The target is large ribosomal subunit protein uL29 from Lactococcus lactis subsp. cremoris.

Target sequence: MKLSETKSLLKDLRALSVEELTTREAELKKELFDLRFQAAAGRLENTAKLDEVKKTIARVKTVQAELNK

Starting nanobody, numbered sequentially along the chain: QVQLQESGGGLVQAGGSLRLSCAASGRTFILSPMGWYRQAPGKEREFVATITFFGSTDYADSVKGRFTISRDNAKNTVYLQMNSLKPEDTAVYYCAAIQVSPSDIYGLRDSPAYWGQGTQVTVSS

A model of the two together, with the target as the first chain:
């Protein structure tokens, strides 16, 4: 994800409530689990997607921490 | 405020194609998985397809190979390309935003939370 796209995502995430962020984190974790399963079975064609999901979870957690300061 | 608006439905002959669009507004589209569902007369609503924010897809067996779900995150829009349409595809098609909870054991296809108003697809023989 480009830097400009990451900055836009962070802006959008900062507009969400803590509850909404928790929901999005849960959705991303389910996607990560499925992607890891596909990768272990040799069926994942786009491994960059796995990294983007991991990075996005980290970004959500960063914004959650900002709201809890 | 979440709002989902479907378009692109209509009447088409068997073997034809249609492309449905779902315009989403508000905060629900941010990172959200999205899906398409359908309800034929006298039947329960059934799953058609889901797509995650990063593009992972899932399809009902009855539409695999014929329907393609896609999304344009810059436009907050989800699409359903329907090819090789059959009369049994006749239904109202609903766009949905999916939300799961951390404690929820159900998968994405079983977790629609917000619905559009629906668009009619009629496939004539």
């Amino acid at each position: 994800m480009k830097l400009s796209e990451t900055k836009s995502l962070l802006k959008d995430l900062r507009a969400l409530s803590v509850e909404e962020l928790t929901t999005r984190e849960a959705e991303l974790k389910k996607e990560l689990f499925d992607l890891r399963f596909q990768a272990a079975a040799g069926r994942l064609e786009n491994t960059a997607k796995l990294d983007e999901v991991k990075k996005t979870i980290a970004r959500v957690k960063t914004v959650q921490a900002e709201l809890n300061k | 405020q979440v709002q989902l608006q479907e378009s692109g439905g209509g009447l088409v002959q068997a073997g034809g194609s249609l492309r449905l669009s779902c315009a989403a507004s508000g905060r629900t589209f941010i990172l959200s998985p999205m899906g398409w569902y359908r309800q034929a007369p006298g039947k329960e609503r059934e799953f058609v397809a889901t797509i995650t924010f990063f593009g992972s897809t899932d399809y009902a067996d009855s539409v695999k190979g014929r329907f393609t779900i896609s999304r344009d995150n810059a436009k907050n829009t989800v699409y359903l390309q329907m090819n090789s349409l059959k009369p049994e595809d006749t239904a109202v098609y609903y766009c949905a935003a999916i939300q799961v909870s951390p404690s929820d054991i159900y998968g994405l296809r079983d977790s629609p939370a917000y619905w559009g108003q629906g668009t009619q697809v009629t496939v004539s023989s």

All structures and outcomes here are predictions, with no experiments behind them.

## Round 1: Leu31Phe

What happens when Leu31Phe puts an aromatic ring into the binder's CDR1?

Result: Predicted affinity is lower, and the starting design remains the incumbent. Leucine nestles against target Leu9, Arg24 and Thr56, whereas the phenylalanine variant cannot be placed reliably on the target. The ring may not fit this space.

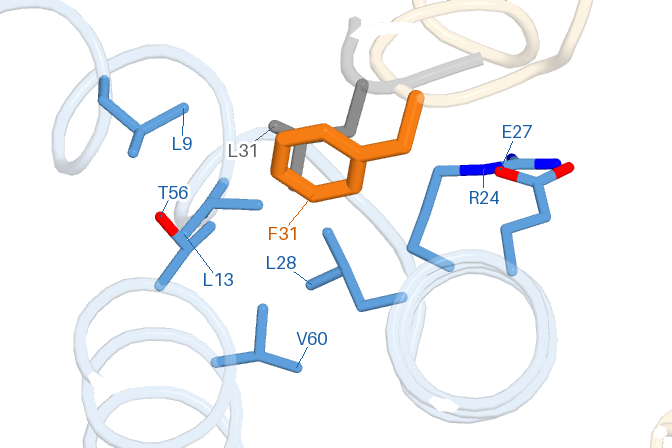
Leu31Phe near target Leu9, Arg24 and Thr56, with the old side chain gray, the new one orange and target residues blue. Dashes in these pictures mark polar contacts in a single prediction; the text counts only contacts that most of the models share.

## Round 2: Gln99Arg

How does a positive charge fare in the binder's CDR3, introduced by Gln99Arg?

Result: The mutation is computed to be slightly favorable and is carried forward. Like glutamine, arginine rests against target Thr23, although its charge lies near target Arg24. Binder Tyr106 gains a backbone hydrogen bond to target Lys30 while binder Ser32 loses its bond to target Arg24, a trade that may explain the small margin.

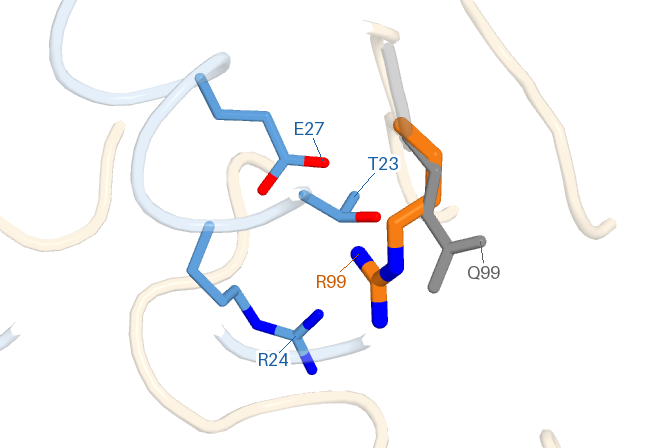
Gln99Arg beside target Thr23, Arg24 and Glu27.

## Round 3: Leu31His

What does a smaller, more polar ring do in CDR1, with Leu31His?

Result: It underperforms the incumbent in silico. Leucine touches target Leu9, Leu13, Arg24 and Thr56, but histidine yields no trustworthy binding arrangement. Since both rings fare poorly, this largely hydrophobic patch seems to prefer leucine's aliphatic shape.

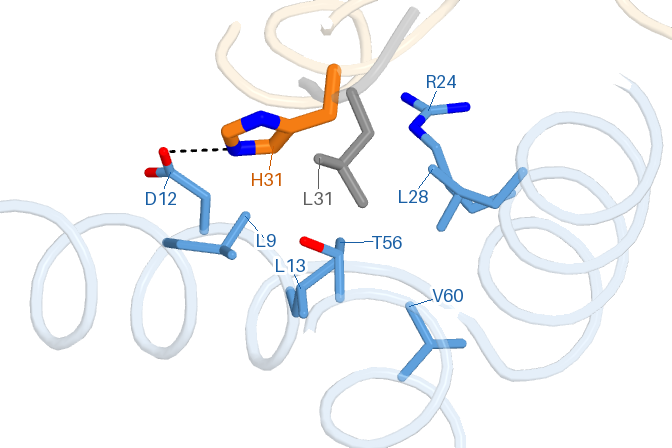
Leu31His among target Leu9, Leu13, Arg24 and Thr56.

## Round 4: Ile98Lys

Ile98Lys trades a hydrophobic CDR3 residue for a basic one. Which way does the prediction move?

Result: The mutation is expected to reduce affinity. Isoleucine only grazes target Glu27, and lysine forms a salt bridge with it. However, binder Val100 loses its backbone hydrogen bond to that glutamate, and binder Arg99 leaves target Thr23. The bridge may cost more in loop rearrangement than it returns.

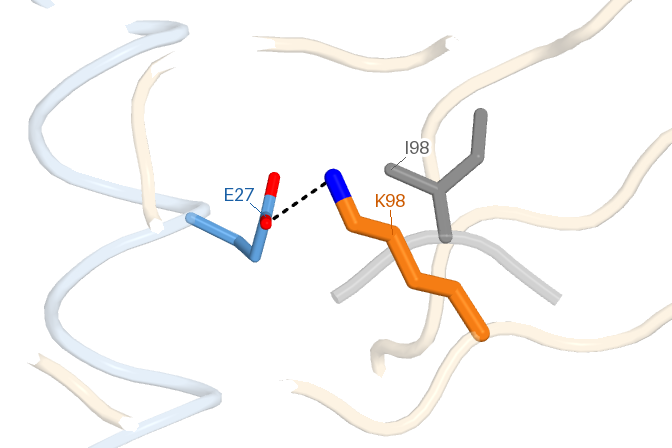
Ile98Lys beside target Glu27.

## Round 5: Thr52Asn

What follows when Thr52Asn swaps a hydroxyl for an amide in CDR2?

Result: Predicted affinity is probably lower. Asparagine preserves the hydrogen bond to target Glu31 but not threonine's close packing against it. Binder Val100 also loses its hold on target Glu27 and Lys30, which may contribute.

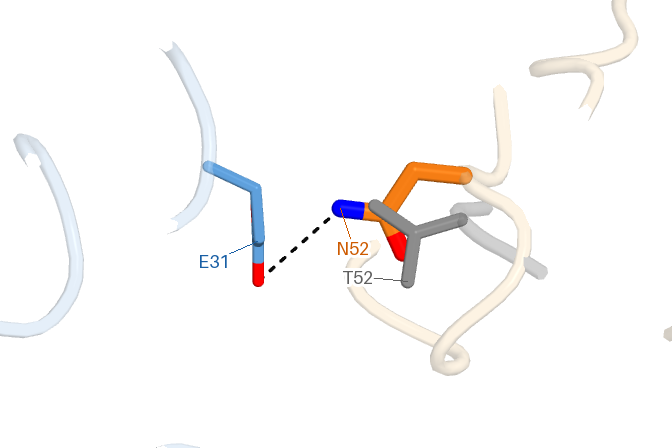
Thr52Asn beside target Glu31.

## Round 6: Arg27Tyr

How does CDR1 respond when Arg27Tyr exchanges a charge for a ring?

Result: Predicted affinity is about the same, so arginine stays. In the incumbent it merely brushes target Leu16 and Arg24. Tyrosine lies against target Leu16 and Glu20, hydrogen bonds to the latter and makes a backbone bond to target Arg24. Lost CDR3 contacts with target Ala26 and Lys30 may cancel these gains.

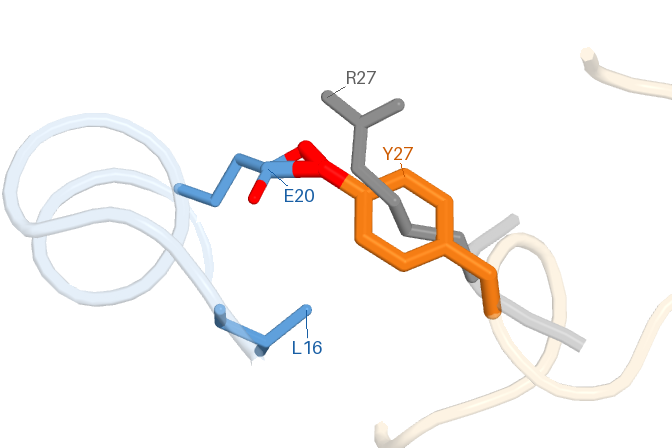
Arg27Tyr near target Leu16 and Glu20.

## Round 7: Ser56Thr and Val100Thr

What comes of pairing Ser56Thr in CDR2 with Val100Thr in CDR3?

Result: The pair roughly matches the incumbent in silico and is not kept. Binder Thr56 retains serine's hydrogen bond to target Glu31. Binder Thr100 keeps the backbone bond to target Glu27 but gives up valine's packing against target Ala26, Glu27 and Lys30. Both mutations could be neutral, or they could offset each other.

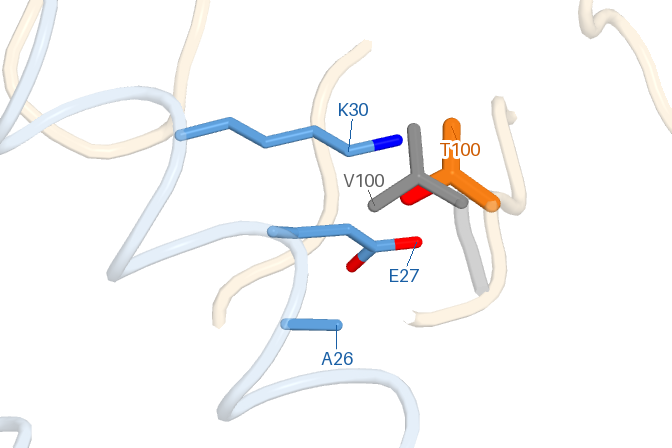
Val100Thr near target Ala26, Glu27 and Lys30.

## Round 8: Ser103Thr

Ser103Thr adds a methyl group to CDR3. What is its effect?

Result: Predicted affinity is higher, and this design becomes the incumbent. Neither serine nor threonine makes lasting contact with the target, so the contacts do not explain the gain. One possibility is that the branched side chain steadies the loop.

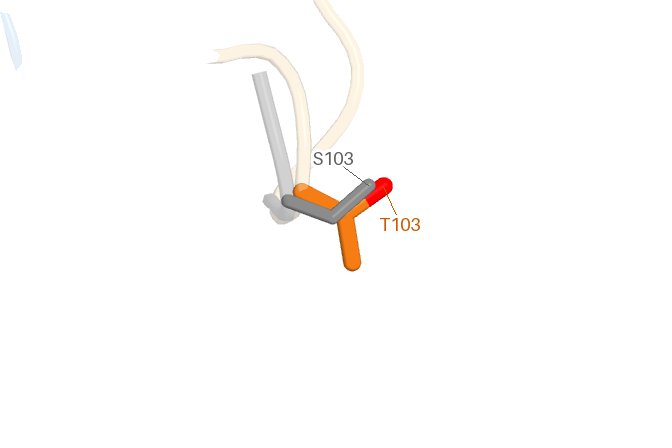
Ser103Thr, with no target residue close enough to be drawn.

## Round 9: Ile105Tyr

What happens when Ile105Tyr brings a phenol ring into CDR3?

Result: The mutation is computed to be unfavorable. Isoleucine hardly reaches target Lys30, while tyrosine leans on it and forms a hydrogen bond. In CDR1, though, binder Ile30 and Leu31 lose contact with target Leu16 and Leu13, respectively. Those hydrophobic losses may outweigh the local gain.

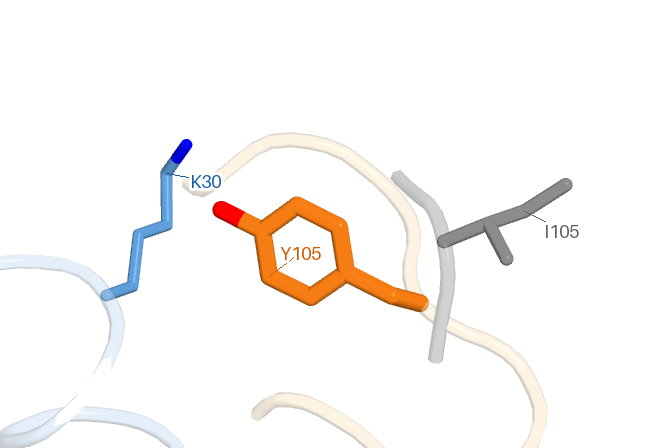
Ile105Tyr beside target Lys30, with the old binder laid onto the new pose.

## Round 10: Thr52Ala and Pro102Val

How do Thr52Ala in CDR2 and Pro102Val in CDR3 fare together?

Result: They underperform in silico. Alanine still touches target Glu31 but lacks the hydroxyl that bonded to it. Valine keeps proline's contact with target Thr22 and loses the one with Ala26. Either loss could matter, and the pair does not separate them.

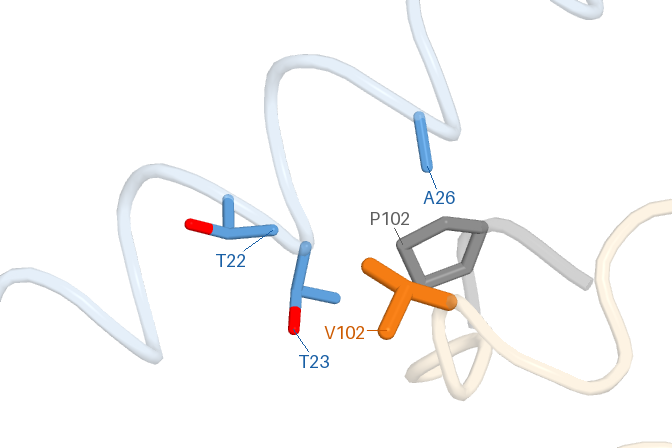
Pro102Val near target Thr22, Thr23 and Ala26.

## Round 11: Ile30Tyr

What does Ile30Tyr, a larger side chain in CDR1, do to the prediction?

Result: It is expected to reduce affinity. Isoleucine sits against target Asp12 and Leu16 and makes a backbone hydrogen bond to target Arg24; tyrosine retains only the Asp12 contact. Neighboring binder Leu31 also comes away from target Arg24 and Thr56, suggesting that the ring unseats this stretch of loop.

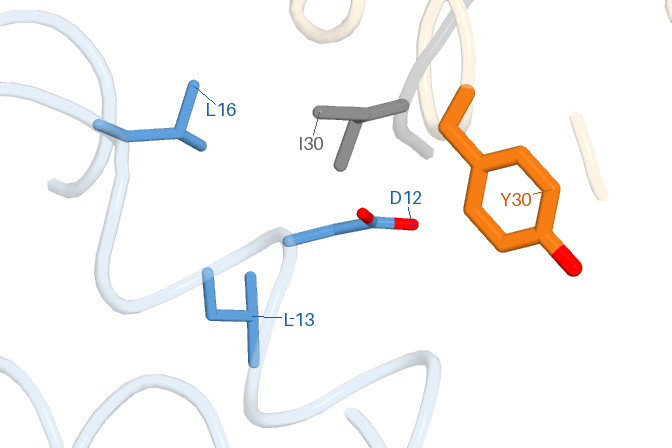
Ile30Tyr near target Asp12, Leu13 and Leu16.

## Round 12: Ile30Met and Pro33Lys

What if CDR1 takes two flexible side chains, through Ile30Met and Pro33Lys?

Result: Predicted affinity is lower. Methionine keeps isoleucine's contacts and adds target Leu9 and Leu13, but lysine finds no stable partner where proline met target Glu27. Binder Ser56 also loses its hydrogen bond to target Glu31. The losses seem to dominate, although neither mutation can be blamed alone.

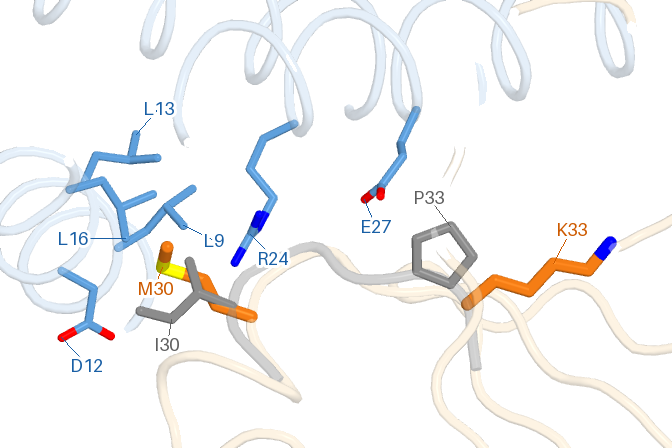
Ile30Met and Pro33Lys with target Leu9, Leu13, Leu16 and Glu27.

## Round 13: Ser32Thr and Val100Thr

Where does Ser32Thr in CDR1, combined with Val100Thr in CDR3, leave the design?

Result: The combination is computed to be unfavorable. Binder Thr32 hydrogen bonds to target Arg24, which serine only skims in the incumbent. Binder Thr100 hydrogen bonds to target Glu27 but lacks valine's contact with target Lys30. CDR1 also loses packing against target Leu13 and Leu16, which the polar contacts may not repay.

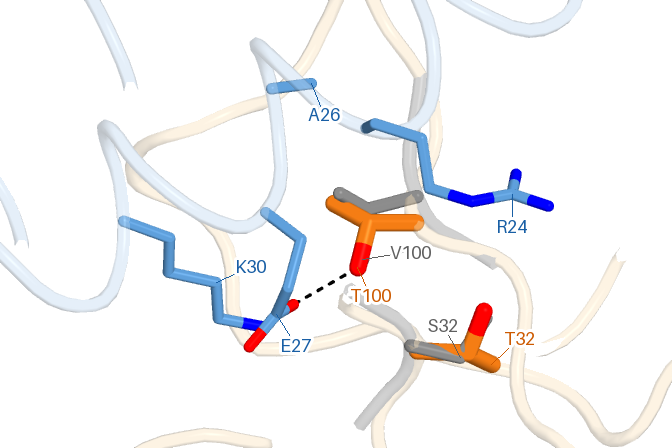
Ser32Thr and Val100Thr with target Arg24, Ala26, Glu27 and Lys30.

## Round 14: Ile105Trp

How does CDR3 take to the largest aromatic side chain, with Ile105Trp?

Result: Predicted affinity is essentially unchanged, and the incumbent stands. Tryptophan, like isoleucine, makes only glancing contact with target Lys30. Bulk alone is therefore unlikely to explain tyrosine's outcome at this position.

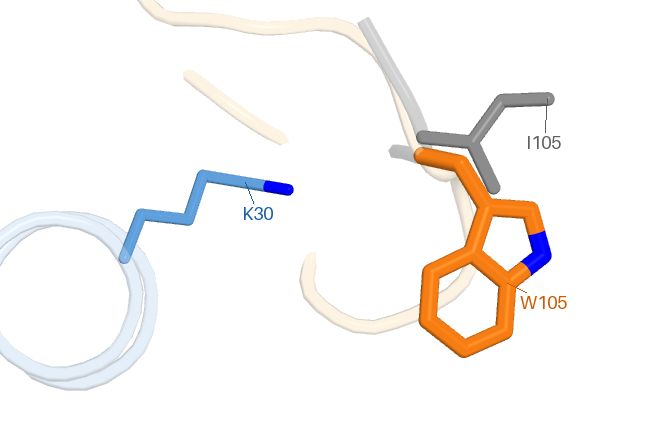
Ile105Trp beside target Lys30.

## Round 15: Ser56Glu

What does a negative charge do in CDR2, introduced by Ser56Glu?

Result: The variant underperforms in silico. Serine's hydrogen bond to target Glu31 disappears. Glutamate gains a salt bridge to target Lys49 and a hydrogen bond to target Gln38, but sits close to the target's acidic Glu31 and Asp34. Repulsion plausibly outweighs the new bonds.

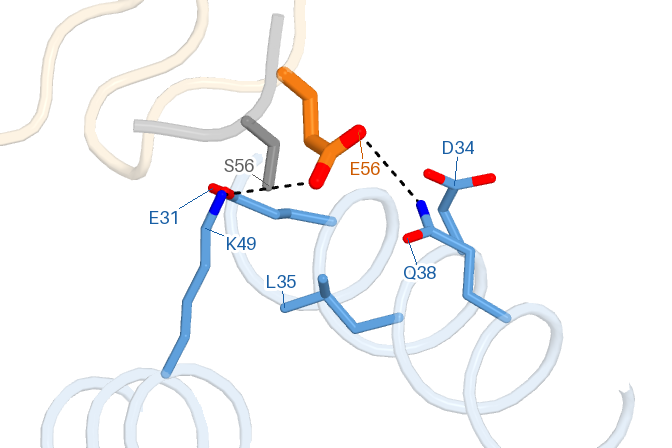
Ser56Glu among target Glu31, Asp34, Gln38 and Lys49.

## Round 16: Ser32Thr

What does Ser32Thr do in CDR1 on its own?

Result: Lower affinity is predicted. Both serine and threonine sit at the edge of contact with target Arg24 and Glu27, so local contacts explain little. Binder Leu31 loses target Leu13 and binder Arg99 loses target Thr23, hinting at a shifted fit. This mutation may thus account for some of the decline in round 13.

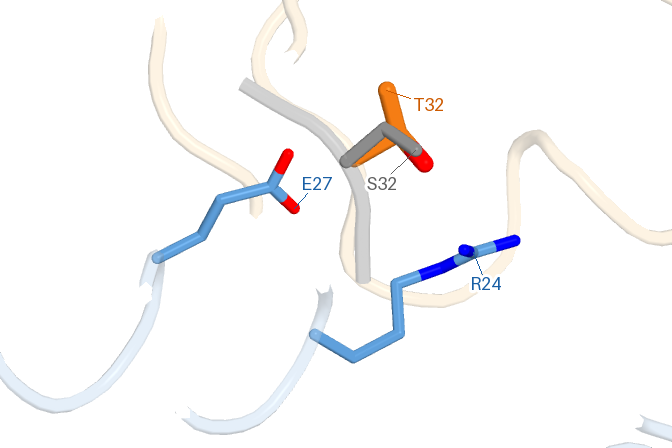
Ser32Thr near target Arg24 and Glu27.

## Round 17: Thr52Arg and Ser56Thr

What happens when CDR2 carries both Thr52Arg and Ser56Thr?

Result: The pair is expected to enhance affinity, and both mutations join the incumbent. Binder Arg52 gives up threonine's hydrogen bond to target Glu31, but lies along target Lys30 and Glu31 and forms a salt bridge with target Asp34, despite the lysine's like charge. Binder Thr56 keeps serine's bond to target Glu31 and adds packing and a backbone bond. Both seem suited to this acidic patch, but neither is tested alone.

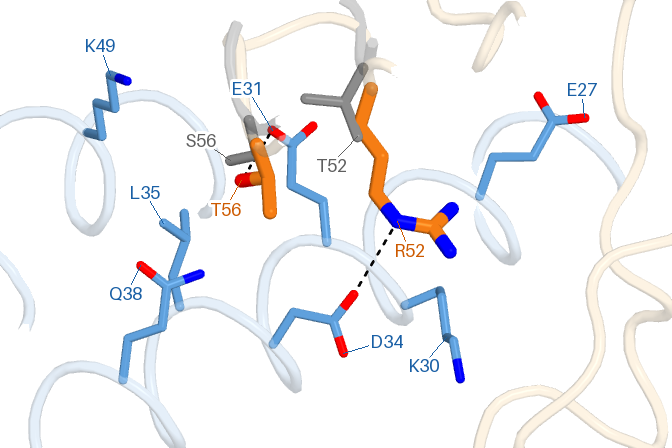
Thr52Arg and Ser56Thr with target Lys30, Glu31 and Asp34.

## Round 18: Pro33Arg

How does Pro33Arg, replacing a rigid CDR1 residue with a long basic one, compare?

Result: It is computed to be about neutral, so proline stays. Both residues rest against target Glu27, and arginine forms no salt bridge there. Elsewhere, a backbone bond gained with target Lys30 may balance one lost with target Glu31.

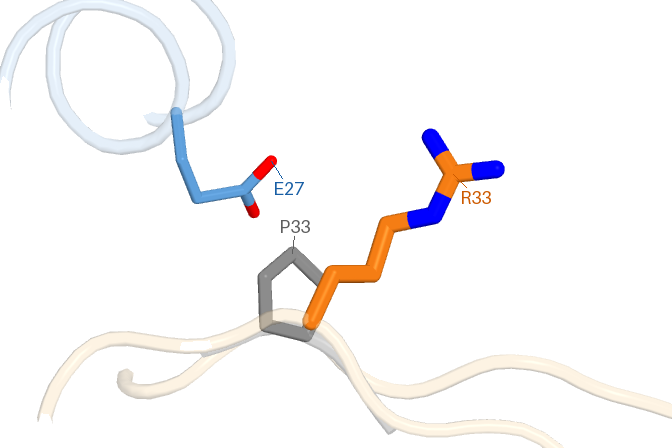
Pro33Arg beside target Glu27.

## What the predictions favor

The best design comes from round 17 and carries Thr52Arg, Ser56Thr, Gln99Arg and Ser103Thr. It far outperforms the starting nanobody in silico, with moderate confidence in its modelled interface.

Final sequence: QVQLQESGGGLVQAGGSLRLSCAASGRTFILSPMGWYRQAPGKEREFVATIRFFGTTDYADSVKGRFTISRDNAKNTVYLQMNSLKPEDTAVYYCAAIRVSPTDIYGLRDSPAYWGQGTQVTVSS

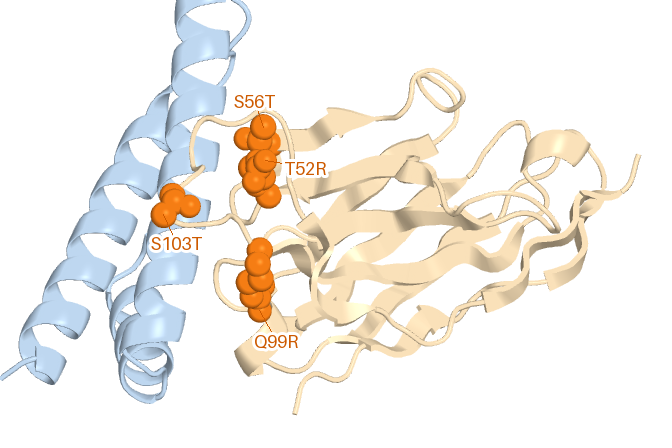
The final complex, with the target pale blue, the binder pale orange and side chains that differ from the start as orange spheres.

In CDR1, the predictions favor aliphatic Ile30 and Leu31 against the target patch of Leu9, Leu16 and Leu28, with a small Ser32 bonding to target Arg24. Binder Arg27 pairs with target Glu20, though tyrosine does about as well. In CDR2, the unvaried Phe54 covers target Leu28, Val53 and Thr56, while the target's acidic Glu31 and Asp34 are best served by basic Arg52 together with hydroxyl-bearing Thr56.

In CDR3, the favored residues are Arg99, which forms a salt bridge with target Glu27 in the final model, nonpolar Val100 and Pro102 around target Ala26, and Thr103, which helps without steady contact.

The predictions disfavor aromatic rings at binder positions 30 and 31, threonine at 32, an acidic side chain at 56, lysine at 98 and tyrosine at 105. They also suggest judging any new hydrogen bond or salt bridge against the packing lost elsewhere along the target's helices.